# A minibinder against a JAB domain-containing protein

Our target was a JAB domain-containing protein from Sphingomonadaceae, and we began with a 73-residue minibinder.

Target sequence: MTDFFEMPERWVLPDFIWKQSLEDMALDGAKGCEGVALWLGRHHEGAAVISACVLLRGPGVVKRPNHLSISAGLMNQVTMAALELDLILIGQVHSHSPLASTDLSYPDRYLGITERGYLSLVAPDFAQNPATRLAHCGVHVHEGAAGWRRMAAAEISSRFELPDLTPHAPLVIGGPA

Starting binder: KLSRRAKILYNEAAIYFGLQKEKVFEETGDISQFDNMTLEEFIKLAIKEYEEGKQKIPMPKSAIKRLKKLMEE

Co-folded model of the target and the binder:
Amino acid sequence: MTDFFEMPERWVLPDFIWKQSLEDMALDGAKGCEGVALWLGRHHEGAAVISACVLLRGPGVVKRPNHLSISAGLMNQVTMAALELDLILIGQVHSHSPLASTDLSYPDRYLGITERGYLSLVAPDFAQNPATRLAHCGVHVHEGAAGWRRMAAAEISSRFELPDLTPHAPLVIGGPA
Amino acid sequence: KLSRRAKILYNEAAIYFGLQKEKVFEETGDISQFDNMTLEEFIKLAIKEYEEGKQKIPMPKSAIKRLKKLMEE
């Protein structure tokens, strides 16, 4: 059993979605906590094209200085939204404190989504720097049986495109904006 | 191959697999029982436990029902 999912050759992450992710995580970072955003999209011609940013609210998401969890009920709501929009979950980003590396922690590696082609990014400094670029982050892709692999800067440059598209609002799930 | 709907449902199941691992880790400190378990095997286990009334896996009944229908297709 290897592949419910194909490994994308490249990712399209519209710049406004990257900015929405950073800005939301920065709100939590100002409180000394980790933040998270999820990314929905579709595969098209070898690319994973991200088209929606999911921001989480309410009691189903726990945001702590070194801990982040999302309840089954809240993820069910994300799944229902994804089904309605005919999109798949492409990946996620979460933030770490200035004292932590941008590597995946044990819970990040083993207790989350571990399917081939899934992205897991770690932003530094509680996302407090609005100029943060992907190269400043730990950019990890899951390779199925081979586990998580962190991309080098050259690979990030060659495999990610961040087009300047017309923004639209993120999906806010689990509570008020 | 897989439809987008199927991919979404498998993403959801992967989350519950992680939550089950977290639960067992909190209770025992040892998740080695999952070392050789695939996502498909986890889904089948969750469905079986639901059908037997033994459900200890933190997966909502609605998610189990959706996955059961998917596996039957």
């Amino acid at each position: 059993m290897t592949d419910f999912f194909e490994m994308p050759e490249r990712w399209v992450l519209p710049d406004f979605i990257w900015k929405q992710s950073l800005e939301d995580m920065a709100l939590d970072g100002a409180k000394g906590c980790e933040g998270v955003a999820l990314w929905l999209g579709r595969h098209h011609e070898g690319a994973a094209v991200i088209s929606a940013c999911v921001l989480l609210r309410g009691p189903g998401v726990v945001k702590r200085p070194n801990h982040l969890s999302i309840s089954a009920g809240l993820m069910n709501q994300v799944t229902m939204a994804a089904l309605e929009l005919d999109l798949i979950l492409i990946g996620q980003v979460h933030s770490h404190s200035p004292l932590a590396s941008t590597d995946l922690s044990y819970p990040d590696r083993y207790l989350g989504i571990t399917e081939r082609g899934y992205l897991s990014l770690v932003a530094p400094d509680f996302a407090q720097n609005p100029a943060t670029r992907l190269a400043h982050c730990g950019v990890h892709v899951h390779e199925g049986a081979a586990g998580w692999r962190r991309m080098a800067a050259a690979e990030i440059s060659s495999r990610f495109e961040l087009p300047d598209l017309t923004p639209h609002a993120p999906l806010v799930i689990g509570g008020p904006a | 191959k897989l439809s987008r709907r199927a991919k979404i449902l498998y993403n959801e199941a992967a989350i519950y697999f992680g939550l089950q691992k977290e639960k067992v880790f909190e209770e025992t400190g040892d998740i080695s029982q999952f070392d050789n378990m695939t996502l498909e095997e986890f889904i089948k286990l969750a469905i079986k436990e639901y059908e037997e009334g033994k459900q200890k896996i933190p997966m909502p009944k609605s998610a189990i029902k959706r996955l059961k229908k998917l596996m039957e297709e």

Everything you will meet here, structures and binding effects alike, was computed, and none of it was measured at the bench.

Let's see how the starting design sat. Its first helix made most of the contacts. At one end, binder Arg4 formed a salt bridge with target Asp86, close to the like-charged Arg42. Further along, binder Ile8 lay against target Ala82, Leu83, Leu87 and Ile88, Ile15 against Met75 and Ile113, and Leu19 against Ala72. To one side, binder Tyr10 and Leu39 met Phe4 in the target's N-terminal loop.

Every mutation was made in the binder, and each design was built from and compared with the best so far, which I'll call the template.

## Along the first helix

Leu19→Glu + Phe25→Tyr was predicted to lower affinity. Leu19 had rested on target Ala72, while Phe25 only grazed target Tyr106. The new design could not be placed reliably on the target. A charge on a nonpolar patch may have been costly, but we can't separate that from the added hydroxyl.

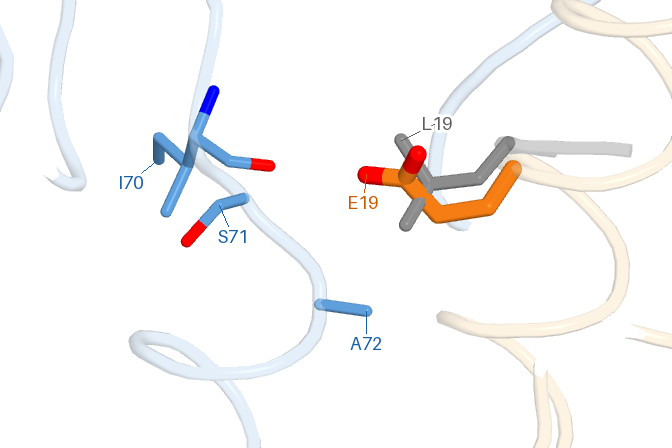
Leu19→Glu beside target Ile70, Ser71 and Ala72, with the old side chain gray, the new one orange and target residues blue. Throughout, dashed lines are the polar contacts of just the one model drawn; a bond that most other predictions lack is treated as absent in the text.

Checked by computation, Glu12→Gln + Lys21→Tyr looked like a large downgrade. Glu12 had leaned on target Thr79, and Lys21 had brushed target Tyr110 and Leu111. Both mutations removed a charge, and one added a bulky ring. No trustworthy binding arrangement emerged, so there were no new contacts to explain the drop.

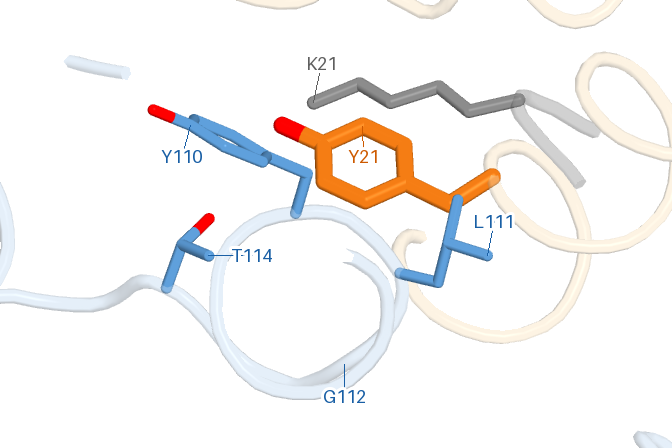
Lys21→Tyr near target Tyr110, Leu111, Gly112 and Thr114.

Under Ile8→Met + Arg66→Val, predicted binding was worse. The flexible methionine kept target Leu83 and Ile88 and reached Asp86, but left Ala82 and Leu87. Valine could not supply Arg66's hydrogen bond to target Asn76 and found no lasting partner. Either change could have contributed.

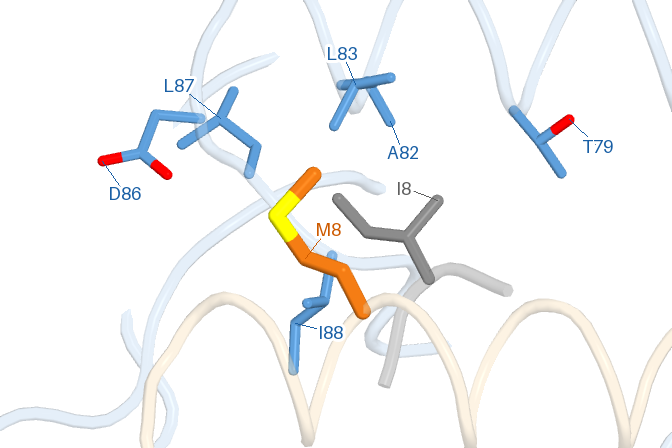
Ile8→Met among target Thr79, Ala82, Leu83, Asp86, Leu87 and Ile88.

The Tyr10→Ile + Gly18→Leu design was expected to engage the target less strongly than the template. Tyr10 had lain against target Phe4, and Gly18 had only just reached target Leu111. The model left the new complex uncertain. Perhaps leucine crowded that spot, or branched isoleucine replaced the ring poorly.

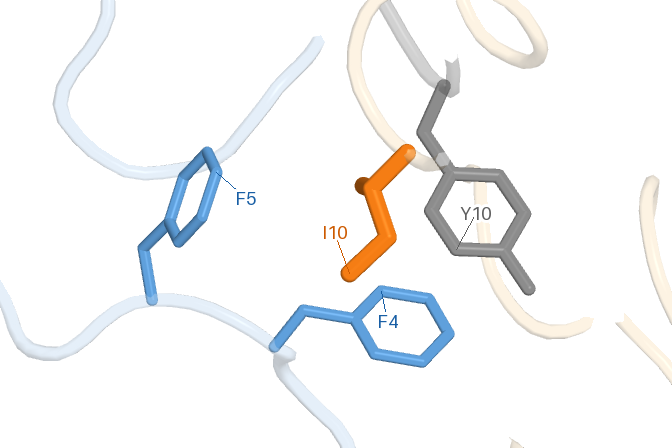
Tyr10→Ile next to target Phe4 and Phe5.

With Gly18→Ser + Met37→Leu, predicted binding went up. Where glycine had skimmed target Leu111, serine settled against Gly112 and Ile113. Binder Leu19 also gained target Met75, although Ile8 lost Ala82 and Leu87. Position 37 had no lasting target contact before or after. A small side chain filling a gap is a plausible explanation, though neither mutation was tested alone. This pair became part of the template.

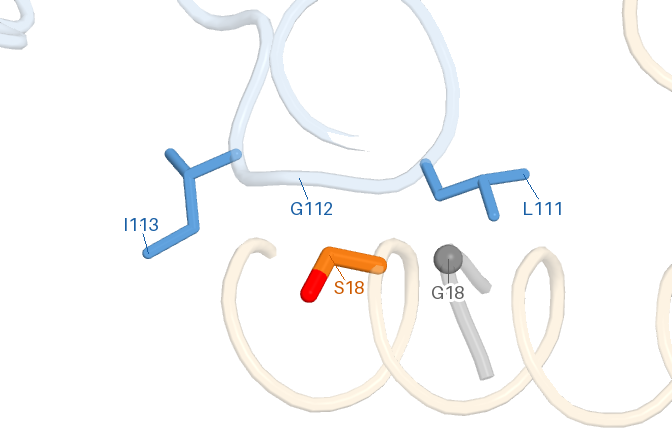
Gly18→Ser beside target Leu111, Gly112 and Ile113.

## The edge near Asp86 and Ile88

Ile8→Pro was predicted to preserve affinity. In this template, Ile8 touched target Leu83, Asp86 and Ile88; proline retained only Ile88, while binder Ile15 picked up target Ile113. Proline usually disrupts helices, so this tolerance suggests that isoleucine's wider reach was dispensable. Ties did not replace the template, so Ile8 stayed.

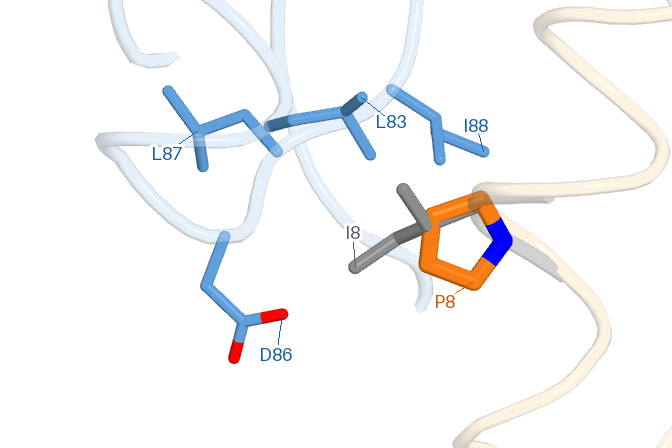
Ile8→Pro near target Leu83, Asp86, Leu87 and Ile88.

In silico, Lys7→Ser looked like a wash. Lysine had only glancing contact with target Phe5, His43 and Ile88, and serine still grazed Phe5 and Ile88. Apparently the long, charged side chain had been contributing little.

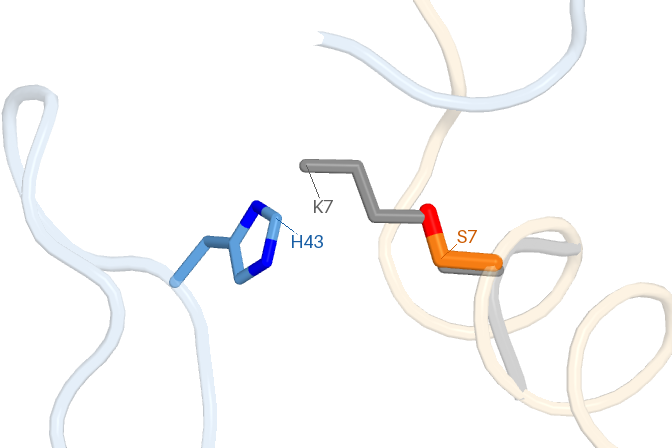
Lys7→Ser near target His43.

Under Arg4→Lys + Arg66→Phe, modelled binding was much worse. Arg4 had bridged to target Asp86 beside Arg42, and Arg66 by now only brushed target Met80 and Leu83. Lysine preserved the charge at position 4, whereas phenylalanine replaced the one at 66 with a rigid ring. With no dependable model of the complex, we can't assign the loss.

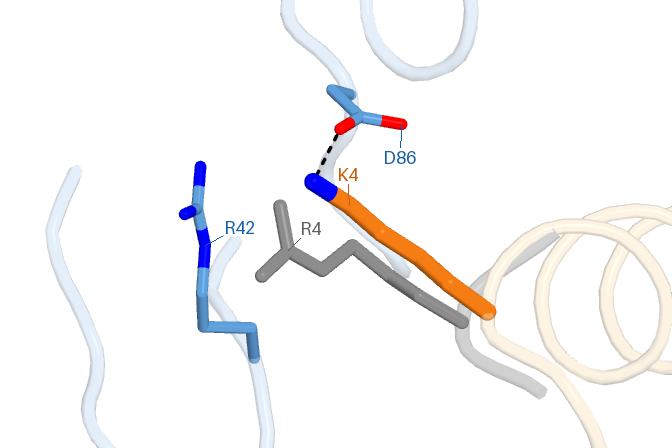
Arg4→Lys by target Arg42 and Asp86.

The Arg4→Tyr design was predicted to hold the target about as strongly as the template. Tyrosine gave up the salt bridge, but lay against target Arg42 and Asp86 and hydrogen-bonded to the Asp86 backbone. It also removed a positive charge near Arg42, so gains and losses may have cancelled. The salt bridge itself seemed replaceable.

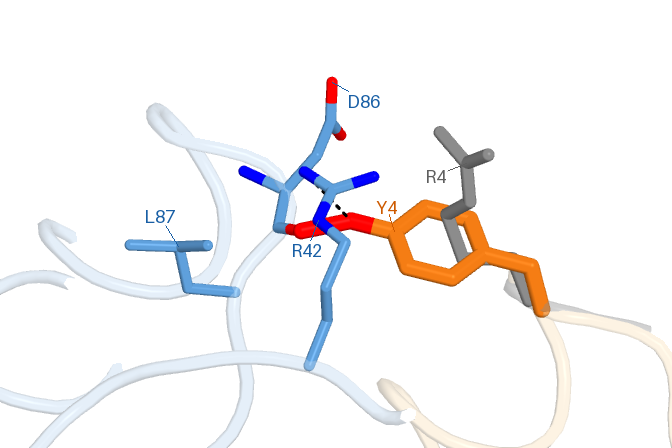
Arg4→Tyr alongside target Arg42, Asp86 and Leu87.

## Around Ala72 and Met75

With Pro58→Ile, predicted binding rose sharply. This binder loop position had made no steady contact, and isoleucine now lightly touched target Ala72. Elsewhere, binder Tyr10 gained target Phe5. Those modest additions hardly explain so large a gain; releasing proline's backbone constraint may have let the binder seat better. Ile58 was carried forward.

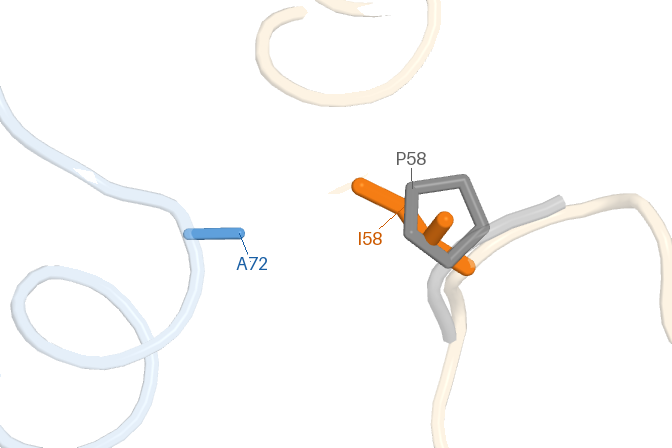
Pro58→Ile near target Ala72.

Ile15→His + Leu19→Tyr came out as strongly affinity-lowering in the prediction. Ile15 had sat on target Thr79 and Leu89, whereas histidine met Met75 and Ile113. Tyrosine kept target Ala72 but traded Met75 for Ile70 and Ser71. Binder Tyr16 also lost a hydrogen bond to target Asn76. Polar rings in place of aliphatic side chains may have disturbed the helix's fit.

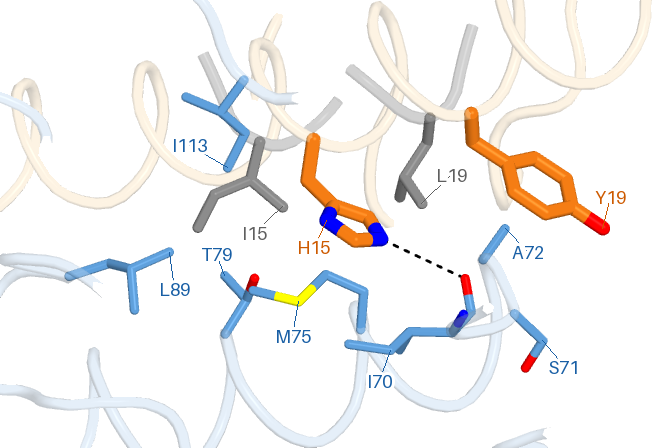
Ile15→His + Leu19→Tyr against target Ile70, Ser71, Ala72, Met75, Thr79, Leu89 and Ile113.

Computationally, Tyr10→Trp + Ile15→Leu was a major step down. Tryptophan held target Phe4 but lost Phe5. Leucine kept target Leu89, exchanging Thr79 for Met75 and Ile113, and binder Tyr16 lost its hydrogen bonds to target Asn76 and Thr79. Both mutations conserved hydrophobic character, so shape may have mattered at one or both sites.

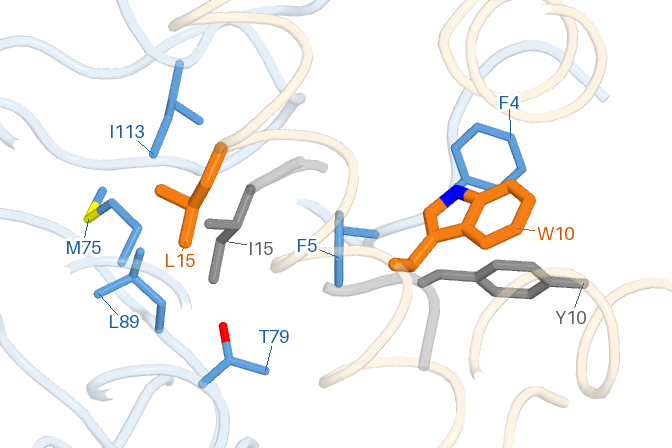
Tyr10→Trp + Ile15→Leu with target Phe4, Phe5, Met75, Thr79, Leu89 and Ile113.

Under Leu19→Tyr + Glu40→Gln, expected binding was far worse. Tyrosine kept leucine's partners, target Ala72 and Met75, and added hydrogen bonds to the backbone of Ile70 and Ser71. Glutamine stayed on target Phe4 but lost Glu40's hydrogen bond to Thr2. Meanwhile, binder Asn11 left target Phe5 and Ile88, and Ile15 left Thr79. Notice that new hydrogen bonds did not rescue the design, perhaps because the larger ring displaced neighbouring contacts.

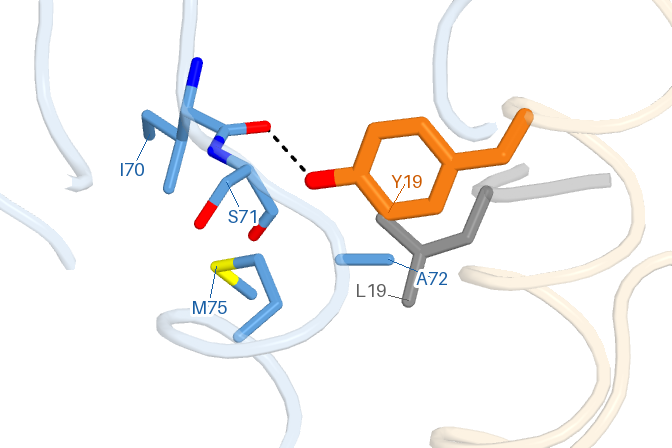
Leu19→Tyr beside target Ile70, Ser71, Ala72 and Met75.

## The N-terminal phenylalanines and their surroundings

The Tyr10→Leu design matched the template, near enough, in predicted binding. Leucine lay against target Phe4 and Phe5 just as tyrosine had. That suggests neither the aromatic ring nor its hydroxyl was required.

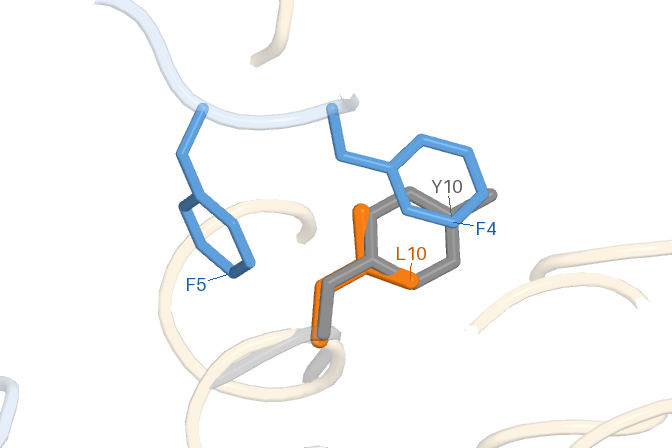
Tyr10→Leu against target Phe4 and Phe5.

With Tyr10→Thr, predicted binding went down. Threonine still touched both target phenylalanines, and binder Ile43 even gained Phe4, so the contacts alone don't explain it. Threonine is smaller and more polar than leucine, and its branching near the backbone suits helices less well. Any of these might account for the difference.

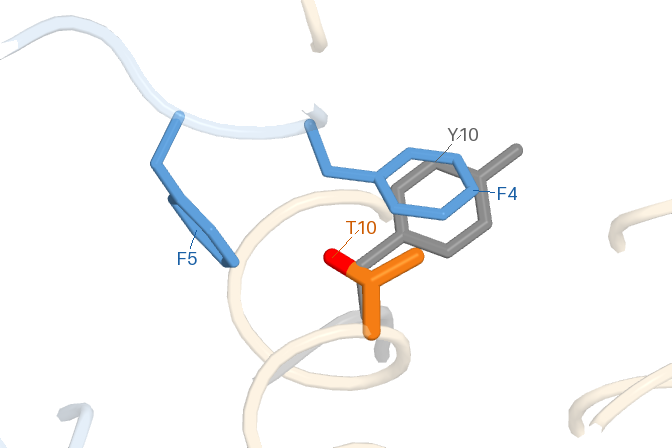
Tyr10→Thr against target Phe4 and Phe5.

Ala14→Asn + Glu49→Phe was predicted to enhance affinity. Alanine had simply touched target Glu115; asparagine added a hydrogen bond to it. Binder Asn11 also bonded to Glu115, and Lys7 to target His43, although Lys21 lost its bond to the backbone of target Gly112. Position 49 remained without a regular target partner. Amides are good donors to a carboxylate, which makes Asn14 the likelier contributor, but the mutations came together. Both entered the template.

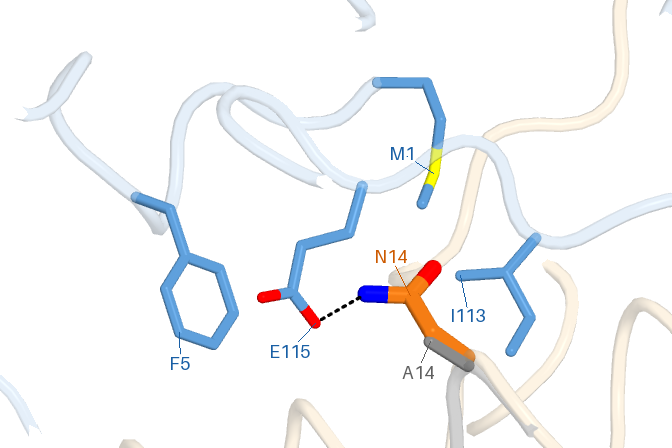
Ala14→Asn near target Met1, Phe5, Ile113 and Glu115.

In the calculations, Lys7→Glu + Tyr10→Leu made little difference. Despite the reversed charge, glutamate kept target Phe5 and a hydrogen bond to His43, and also reached Ile88. Leucine again covered target Phe4 and Phe5. Histidine can donate or accept a hydrogen bond, which may explain its tolerance of either charge.

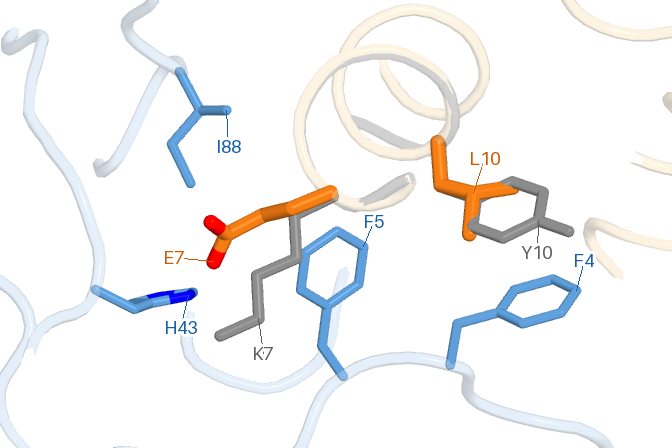
Lys7→Glu + Tyr10→Leu with target Phe4, Phe5, His43 and Ile88.

Under Ile8→Lys + Met71→Phe, predicted binding was weaker. Lysine kept isoleucine's contacts with target Asp86 and Ile88 and added a salt bridge to Asp86, while binder Lys7 lost its bond to target His43. Neither residue at binder position 71 engaged the target consistently. Since proline had been tolerated at position 8, losing isoleucine is a poor explanation by itself. The added charge, or an indirect effect of Phe71, may have been responsible.

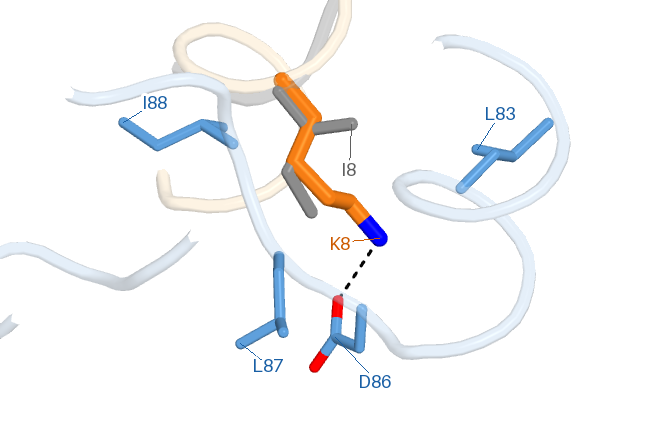
Ile8→Lys near target Leu83, Asp86, Leu87 and Ile88.

## The whole interface

The best design carried Ala14→Asn + Gly18→Ser + Met37→Leu + Glu49→Phe + Pro58→Ile. It was predicted to bind far better than the starting design, and its interface was modelled with confidence.

Final binder: KLSRRAKILYNEANIYFSLQKEKVFEETGDISQFDNLTLEEFIKLAIKFYEEGKQKIIMPKSAIKRLKKLMEE

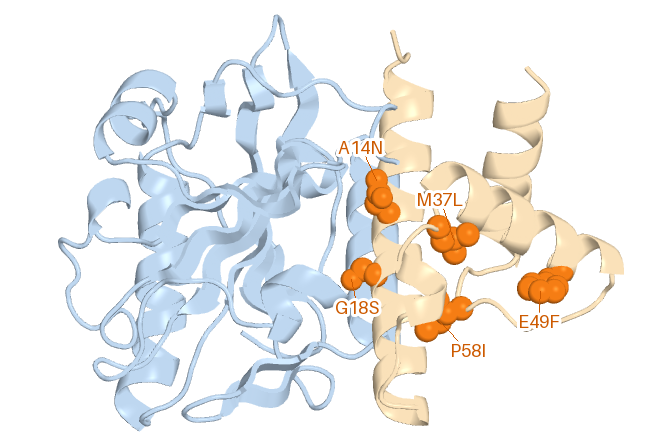
The final complex, with the target pale blue, the binder pale orange and side chains that differ from the start as orange spheres.

So what did this target want? The predictions favored a helix with an aliphatic centre: binder Ile15 on target Thr79 and Leu89, and Leu19 on Ala72 and Met75. Every design that replaced either fared worse, though always with a second mutation present. Isoleucine at loop position 58, also beside Ala72, gave the clearest individual gain.

Around that centre, the favored design placed polar groups against specific partners. Binder Asn11 and Asn14 bonded to target Glu115, Tyr16 to Asn76 and Thr79, and the small Ser18 to the backbone of Leu111. Asn14 and Ser18 arrived with Phe49 and Leu37 respectively, whose contributions remained unknown. Against target Phe4 and Phe5, position 10 did equally well with tyrosine or leucine. The edge was more forgiving, accepting tyrosine at 4, serine or glutamate at 7, and proline at 8.

The predictions argued against threonine at 10 and, less certainly because the evidence came from pairs, against rings at 15 or 19, glutamate at 19, leucine at 18, and replacing Arg66 with a hydrophobic residue. An extra hydrogen bond or salt bridge was no guarantee of better predicted binding, so judge each one by what happens to the contacts around it.